This site on Immunity protein 8, from a bacterial polymorphic toxin system, mixes many acidic side chains and a few basic ones with exposed aromatic and aliphatic groups. A binder has to cover the oily patches without stranding the charges away from water.

Target sequence: MNAEIKRLHSPDIHDLELYQPEVPEKFGFLLQVMVGPEGVDGEESFDIEVCTPKWLEETYGMNEVVIGRHHLIVREYNYQKIADTIQDFLRECTGESWIEVAEKVSRLGKWEFEDYID

Starting binder, a 91-residue minibinder: MKVKMLTKLQIENIKKYFSKYLSDKLKEEGEKKLEEISNADLEEAKKLMEELKNEVKDESPPLEYYLSFTAEQLTEEGVERKEEIVKELRQ

Modelled complex:
């Protein structure tokens, strides 16, 4: 079983392909990578903070320690480069069940069912 | 056992965007409605989500679009998929 990107979404950015940050070296936004089993309908969110080093410096104080999980750190915005990087990561997320695949994908982005409790 | 109509992460993200875009009063009312949506059955959740979208659209069209994106999962197929995942996670 393989992972498939169903779509890329951001609540902050209406059109990810046309997006141009006001400051090329300073931005951060939520990217929701919608992933499901290859060739099967259905998707789940794996959330990534796409950001620049300057954004990190302004967002976190001098004395904060950031564990850094689920951050995609870039020097400039390039949609295709981001999409290709995510696709390359997902190519190796394989398993016998969806849960096994999703747990591997969760190394990249925060899975919406991570630590799920009723 | 019924699954919740919104995941914990969906609620967390939406609350962050309420804080970013809404007045304090509408934020508080919206957060209460998110809990109602999460705990409702499918048909009621769809109705409450439409009400929430209408309540926020004048203050934040981008937030209305985000709620619409979130609402795409409020289908019989979406609920069935969630039920299957939760069942496997509980094993």
């Amino acid at each position: 079983m393989n992972a498939e990107i169903k779509r890329l979404h951001s609540p902050d950015i209406h059109d990810l392909e046309l997006y141009q940050p006001e400051v090329p070296e300073k931005f951060g936004f939520l990217l929701q990578v919608m992933v499901g089993p290859e060739g099967v309908d259905g998707e789940e969110s794996f959330d990534i903070e796409v950001c620049t080093p300057k954004w990190l410096e302004e967002t976190y104080g001098m004395n904060e320690v950031v564990i850094g999980r689920h951050h995609l750190i870039v020097r400039e915005y390039n949609y295709q480069k981001i999409a290709d990087t995510i696709q390359d990561f997902l190519r190796e997320c394989t398993g016998e069940s969806w849960i096994e695949v999703a747990e591997k994908v969760s190394r990249l982005g925060k899975w919406e069912f991570e630590d799920y409790i009723d | 056992m019924k699954v919740k109509m919104l995941t914990k992460l969906q609620i967390e993200n939406i609350k962050k965007y309420f804080s970013k875009y809404l007045s304090d009063k509408l934020k508080e009312e919206g957060e209460k409605k998110l809990e109602e949506i999460s705990n409702a059955d499918l048909e009621e959740a769809k109705k409450l989500m439409e009400e929430l979208k209408n309540e926020v659209k004048d203050e934040s069209p981008p937030l209305e679009y985000y709620l619409s994106f979130t609402a795409e999962q409020l289908t019989e197929e979406g609920v069935e998929r969630k039920e299957e995942i939760v069942k496997e996670l509980r094993q």

Every structure and every effect described here comes from computer prediction, not measurement. Each trial makes two replacements in the binder and is compared with the best design so far.

## Trial 1

Q: Binder Tyr66 in helix 4 rests on target His9 and Pro11, and Ile85 in helix 5 on target Glu44, Trp98, Trp111 and Phe113. What do Y66W and I85G do?

A: The variant scores far below the start and has no reliable pose. Glycine probably leaves the aromatic patch uncovered, though the bulky tryptophan may also contribute.

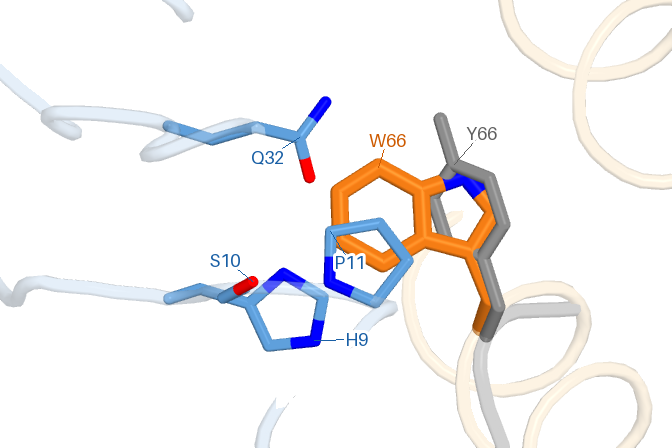
Y66W laid onto the earlier pose near target His9, Pro11 and Gln32, with the old side chain gray, the new one orange and target residues blue. Throughout, dashed lines are the polar contacts of just the one model drawn; the text follows the consensus of the predictions, so the two can differ.

## Trial 2

Q: In binder helix 5, Arg81 touches target Gly42 and forms a salt bridge with Glu44, while Leu89 meets target Ile99 and Trp111. How do R81K and L89W fare?

A: They rank worse. Lys81 keeps the bridge and Trp89 also reaches target Ile117, but binder Ile85 loses target Glu44 and Trp111. The larger ring may disturb nearby packing.

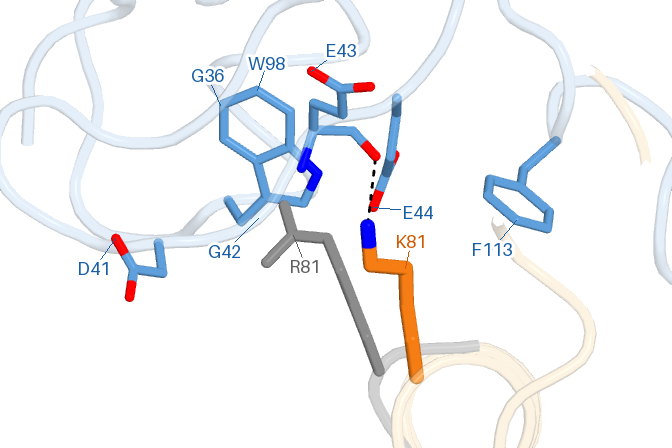
R81K with target Gly42, Glu43, Glu44 and Phe113.

## Trial 3

Q: Binder Tyr66 lies on target His9 and Pro11, and Arg81 pairs with target Glu44. What follows from Y66R and R81N?

A: They are predicted to impair binding severely, and no dependable pose emerges. Asparagine cannot form the salt bridge and arginine puts charge at a packing position, so either could be responsible.

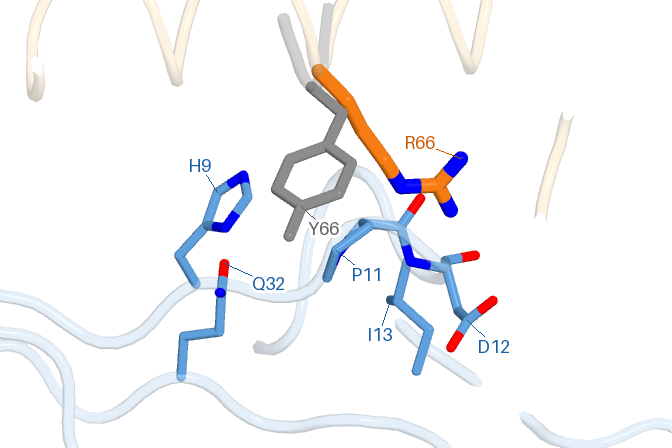
Y66R laid onto the earlier pose near target His9, Pro11 and Asp12.

## Trial 4

Q: Binder Thr7, in a loop, touches target Glu112 and Phe113. Phe69 in helix 4 covers target strand residues Arg7, His9 and Met34. What about T7K with F69N?

A: The pair badly underperforms in silico. Lys7 gains a salt bridge to target Glu112, but Asn69 only grazes target His9. Losing the ring's broad coverage is a plausible cause.

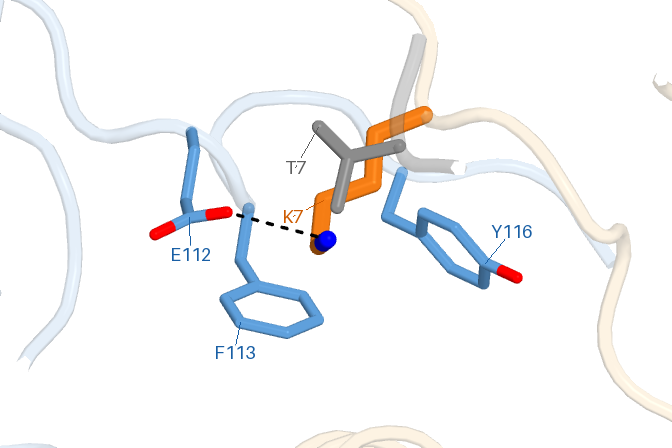
T7K with target Glu112, Phe113 and Tyr116.

## Trial 5

Q: Binder Asn13 in helix 1 hydrogen-bonds to target Asp47, and Glu72 in helix 4 pairs with target Arg7. Where do N13H and E72A rank?

A: Far worse, with no trustworthy pose. Histidine may fit poorly where the smaller amide meets the carboxylate, though alanine also removes a salt bridge.

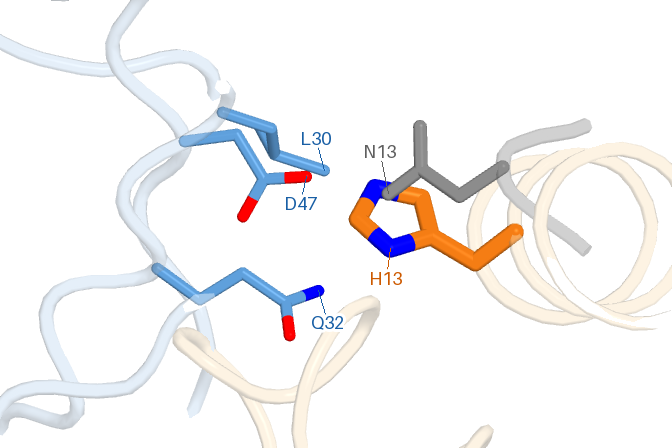
N13H laid onto the earlier pose near target Leu30, Gln32 and Asp47.

## Trial 6

Q: Neither binder Lys8 in helix 1 nor Tyr65 in helix 4 touches the target consistently. What happens with K8R and Y65N?

A: This variant scores above the start and becomes the best design so far, so both replacements carry forward. Arg8 brushes target Asp115, while Asn65 lies against target Pro11 and hydrogen-bonds to its backbone. Binder Tyr17 and Tyr66 now reach target Leu30, and Phe69 reaches target Gln32, although the binder's Lys20 loses a salt bridge to target Asp12. The small amide may let helix 4 seat better, but its share is not isolated.

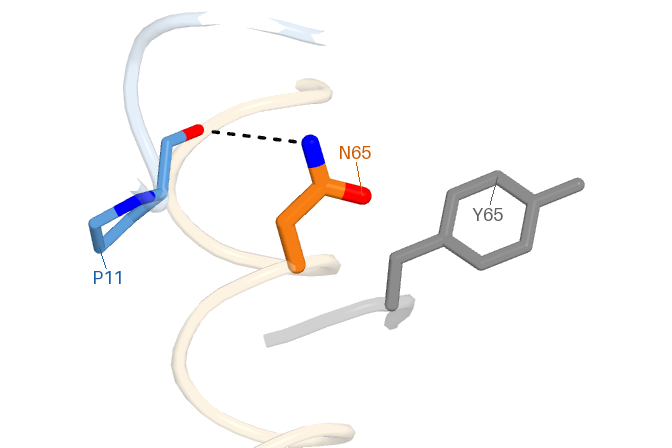
Y65N with target Pro11.

## Trial 7

Q: Binder Thr7 touches target Glu112 and Phe113, and Phe69 now spans target Arg7, His9, Gln32 and Met34. How do T7K and F69Y compare?

A: They are predicted to diminish binding sharply. Lys7 again pairs with target Glu112, while Tyr69 keeps only target Met34. Even an added hydroxyl may spoil the fit, but both trials at position 69 include T7K, which could itself be harmful.

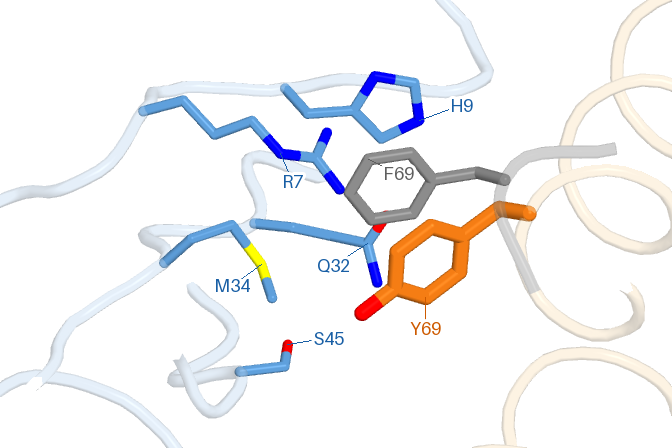
F69Y with target Arg7, His9, Gln32 and Met34.

## Trial 8

Q: Binder Pro62 in helix 4 sits against target Asp12, and Val86 in helix 5 against target Tyr116. What comes of P62F and V86W?

A: The design ranks far worse. Both rings keep those partners and Trp86 adds target Ile117, but binder Asn65 stops packing against target Pro11, and Arg90 loses its bridge to target Asp118. The extra bulk may displace neighboring residues.

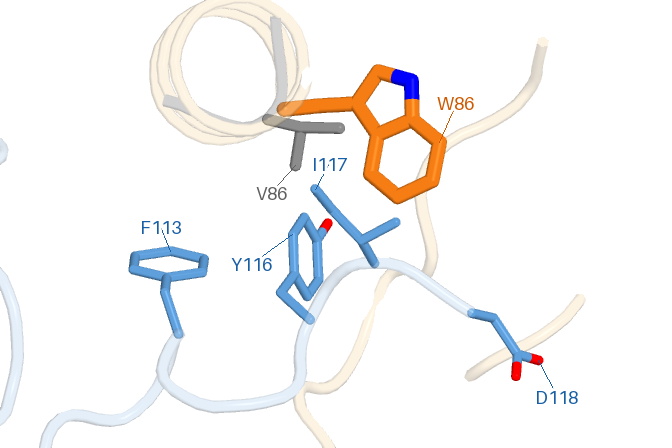
V86W with target Tyr116, Ile117 and Asp118.

## Trial 9

Q: In binder helix 5, Ile85 contacts target Glu44, Trp111 and Phe113, and Arg90 pairs with target Asp118. What is the effect of I85V and R90Y?

A: The variant scores about level and is not kept. Val85 retains both aromatic partners, which may be enough. Tyr90 trades the salt bridge for contact with target Ile117.

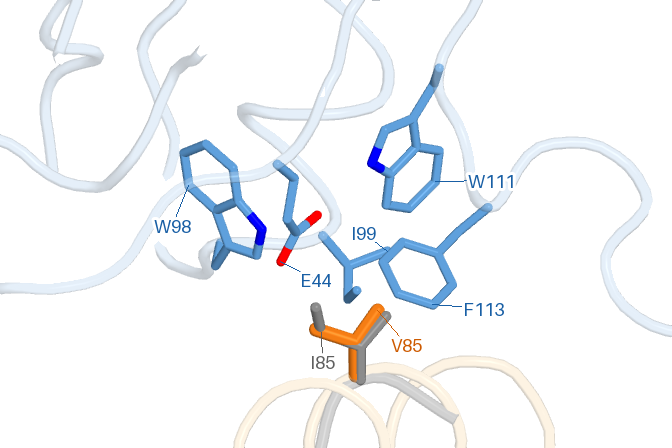
I85V with target Glu44, Trp111 and Phe113.

## Trial 10

Q: Binder Glu72 pairs with target Arg7, and Glu88 in helix 5 leans on target Ile99. What do E72I and E88Q bring?

A: Predicted binding is essentially unchanged, and neither is retained. Ile72 only skims target Arg7, and Gln88 still meets target Ile99. Neither charge seems essential, which shifts suspicion in trial 5 toward N13H.

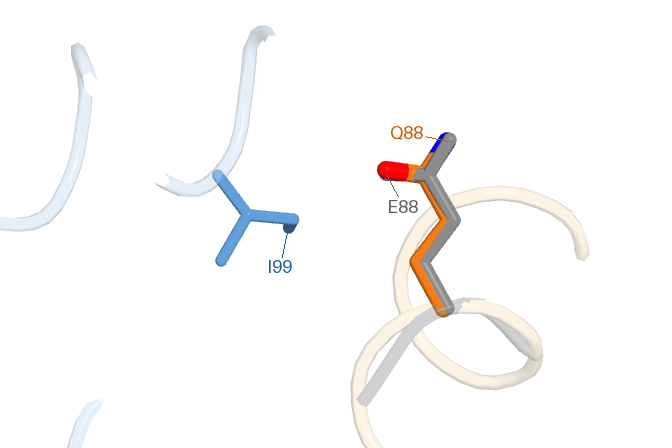
E88Q with target Ile99.

## Trial 11

Q: Binder Leu9 in helix 1 lies along target Lys110 and Glu112, and Ile85 meets target Glu44, Trp111 and Phe113. How do L9F and I85L perform?

A: They rank about the same and are set aside. Phe9 adds target Asp47, and Leu85 exchanges target Glu44 for Ile99 while keeping both rings. These positions appear to accept some variation in hydrophobic shape.

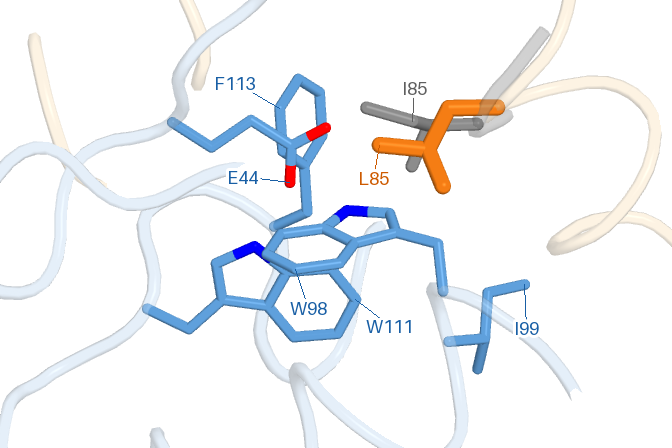
I85L with target Ile99, Trp111 and Phe113.

## Trial 12

Q: Binder Tyr66 touches target Pro11 and Leu30, while Leu89 nestles against target Ile99, Trp111 and Tyr116. What results from Y66L and L89D?

A: The pair scores far below the best design so far, and its placement is uncertain. A carboxylate among hydrophobic groups is costly to strip of water, making Asp89 the likelier cause.

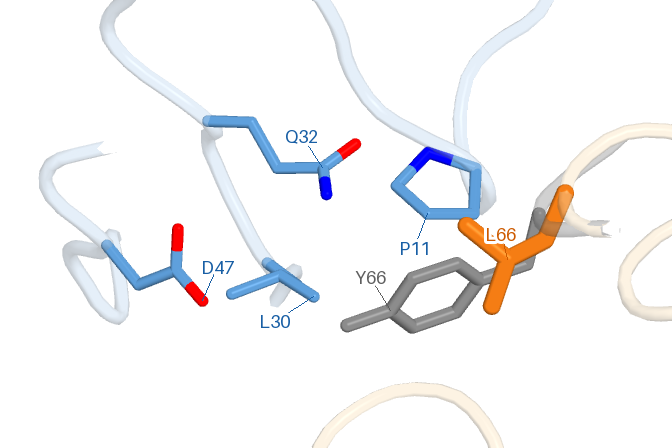
Y66L laid onto the earlier pose near target Pro11 and Leu30.

## Trial 13

Q: Binder Tyr66 contacts target Pro11 and Leu30, and Arg81 contacts target Gly42 and Glu44. What about Y66R with R81K?

A: Together they underperform heavily in silico. Arg66 keeps target Pro11 and hydrogen-bonds to Gln32 but gives up Leu30. Lys81 preserves the salt bridge and bonds to the target's Glu43 backbone. These contacts do not explain so large a drop.

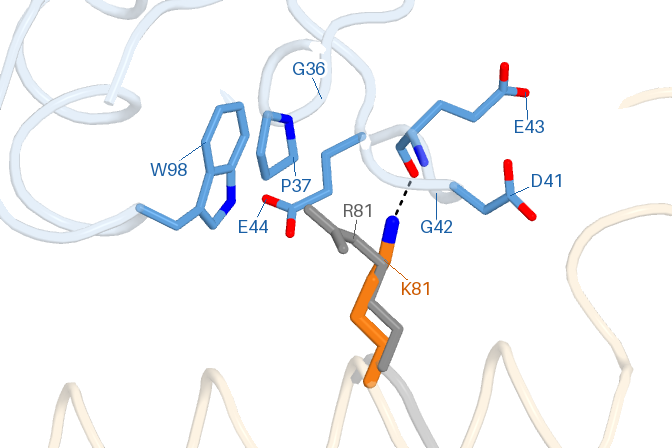
R81K with target Gly42, Glu43 and Glu44.

## Trial 14

Q: Binder Gln10 in helix 1 grazes target Glu112, and Leu89 sits against target Ile99, Trp111 and Tyr116. Where do Q10V and L89A leave the design?

A: It ranks worse. Val10 has no lasting contact, and Ala89 touches only target Ile117. Binder Arg90 also loses its salt bridge. Alanine is probably too short to fill leucine's place.

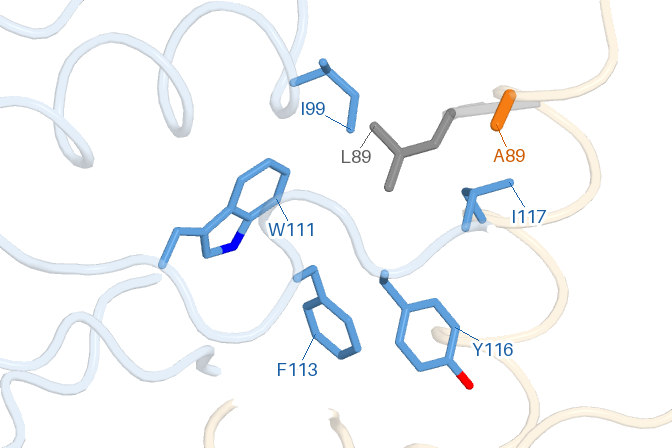
L89A with target Ile99, Trp111, Tyr116 and Ile117.

## Trial 15

Q: Binder Ile14 in helix 1 has no regular target partner, and Glu72 pairs with target Arg7. What do I14L and E72G do?

A: The ranking hardly moves, so neither carries forward. Neither new residue holds a target contact, again suggesting that the bridge to target Arg7 is dispensable.

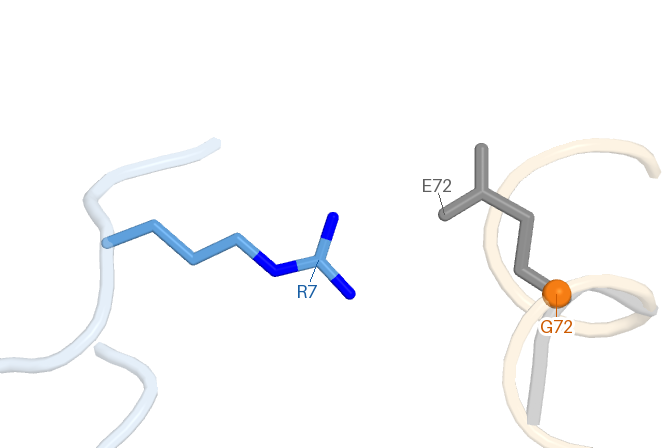
E72G with target Arg7.

## Trial 16

Q: Binder Tyr17 in helix 1 covers target Pro11, Asp12 and Leu30 and hydrogen-bonds to Asp12. Arg81 pairs with target Glu44. How do Y17E and R81E fare?

A: They are predicted to impair binding greatly, leaving no credible pose. Each puts a negative charge where a target carboxylate lay close by, so repulsion is a likely reason.

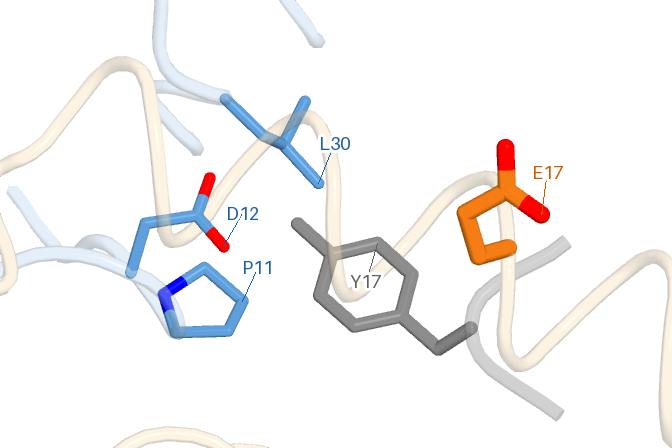
Y17E laid onto the earlier pose near target Pro11, Asp12 and Leu30.

## Trial 17

Q: Binder Lys16 in helix 1 makes no consistent target contact, and Tyr66 touches target Pro11 and Leu30. What follows from K16R and Y66L?

A: The variant outperforms the best design so far in silico, and both replacements carry forward. Arg16 lightly touches target Leu30 and Glu49, and Leu66 keeps target Pro11. Binder Thr7 gains a hydrogen bond to target Glu112, and binder Glu12 a salt bridge to target Lys110. Helix 1 may sit better, though neither replacement can take sole credit. Since leucine is tolerated at 66, L89D looks more clearly responsible for the result in trial 12.

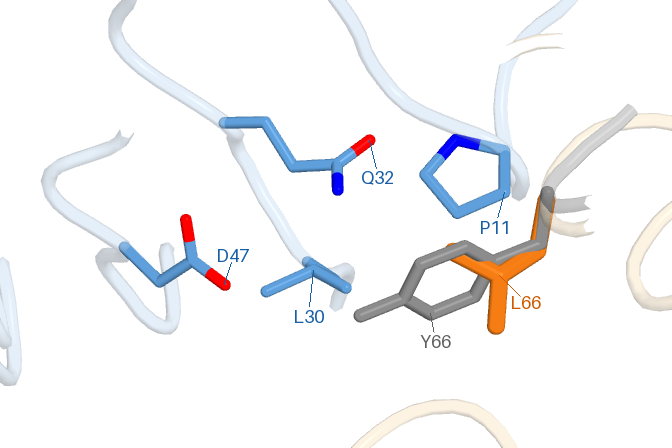
Y66L with target Pro11 and Leu30.

## Trial 18

Q: Binder Glu72 pairs with target Arg7, and Glu88 rests on target Ile99. What happens with E72P and E88R?

A: The design ranks far worse and yields no convincing pose. Since isoleucine and glycine are tolerated at 72, the lost bridge is an unlikely cause. Proline may distort helix 4, or the charge reversal at 88 may contribute.

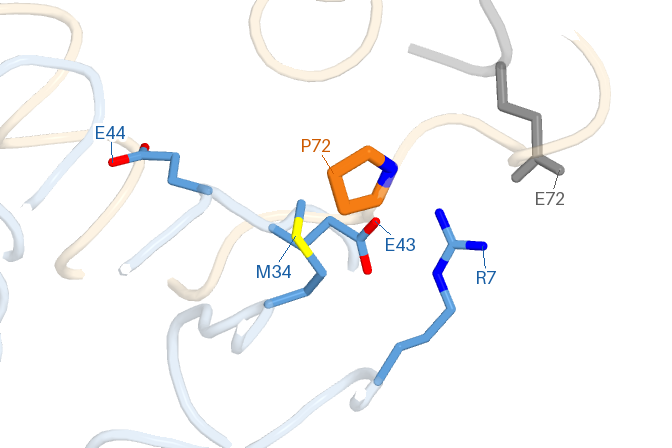
E72P laid onto the earlier pose near target Arg7, Met34 and Glu43.

## Trial 19

Q: Binder Asp58, in a loop, has no stable target contact, and Pro62 brushes target Pro11 and Asp12. How do D58E and P62A compare?

A: They score about the same and are not kept. Glu58 likewise finds no partner and Ala62 makes the same light contacts, as might be expected of modest changes at the rim.

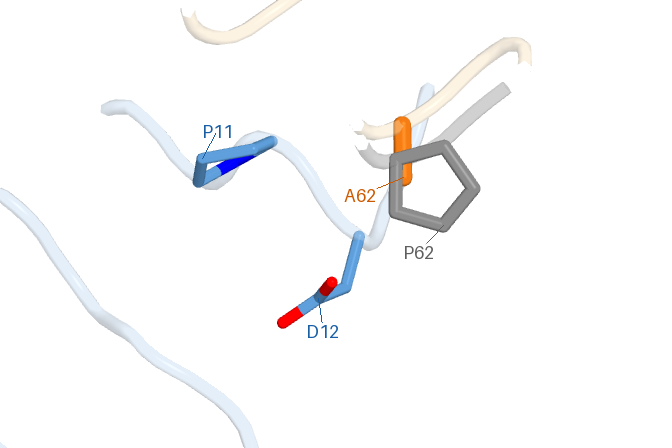
P62A with target Pro11 and Asp12.

## What this target wants

The best design overall comes from trial 17. It carries K8R, K16R, Y65N and Y66L, ranks far better than the start and has a confidently predicted interface.

Final sequence: MKVKMLTRLQIENIKRYFSKYLSDKLKEEGEKKLEEISNADLEEAKKLMEELKNEVKDESPPLENLLSFTAEQLTEEGVERKEEIVKELRQ

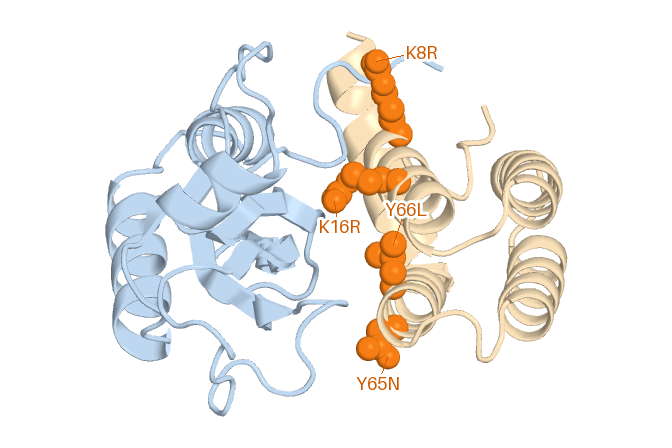
The final complex, with the target pale blue, the binder pale orange and side chains that differ from the start as orange spheres.

Because replacements come in pairs, single-position preferences are inferences. On binder helix 5, the predictions favor a medium aliphatic side chain at 85 against target Trp111 and Phe113, leucine at 89 against target Ile99, and arginine at 81 beside target Glu44. On helix 4, they favor phenylalanine at 69 over the target's strands, with asparagine at 65 and leucine at 66 against target Pro11. Toward the binder's N-terminus, they favor keeping Thr7 by target Glu112, a hydrophobic residue at 9, Asn13 bonded to target Asp47 and Tyr17 over target Pro11 and Asp12. Arginines at 8 and 16 accompany the predicted gains, while the salt bridges from 72 and 90 appear replaceable.

The predictions argue against acidic side chains at binder positions 17, 81 and 89, lysine at 7, arginine at 66, large rings at 62, 86 and 89, proline at 72, and cutting 85 or 89 back to a very small residue.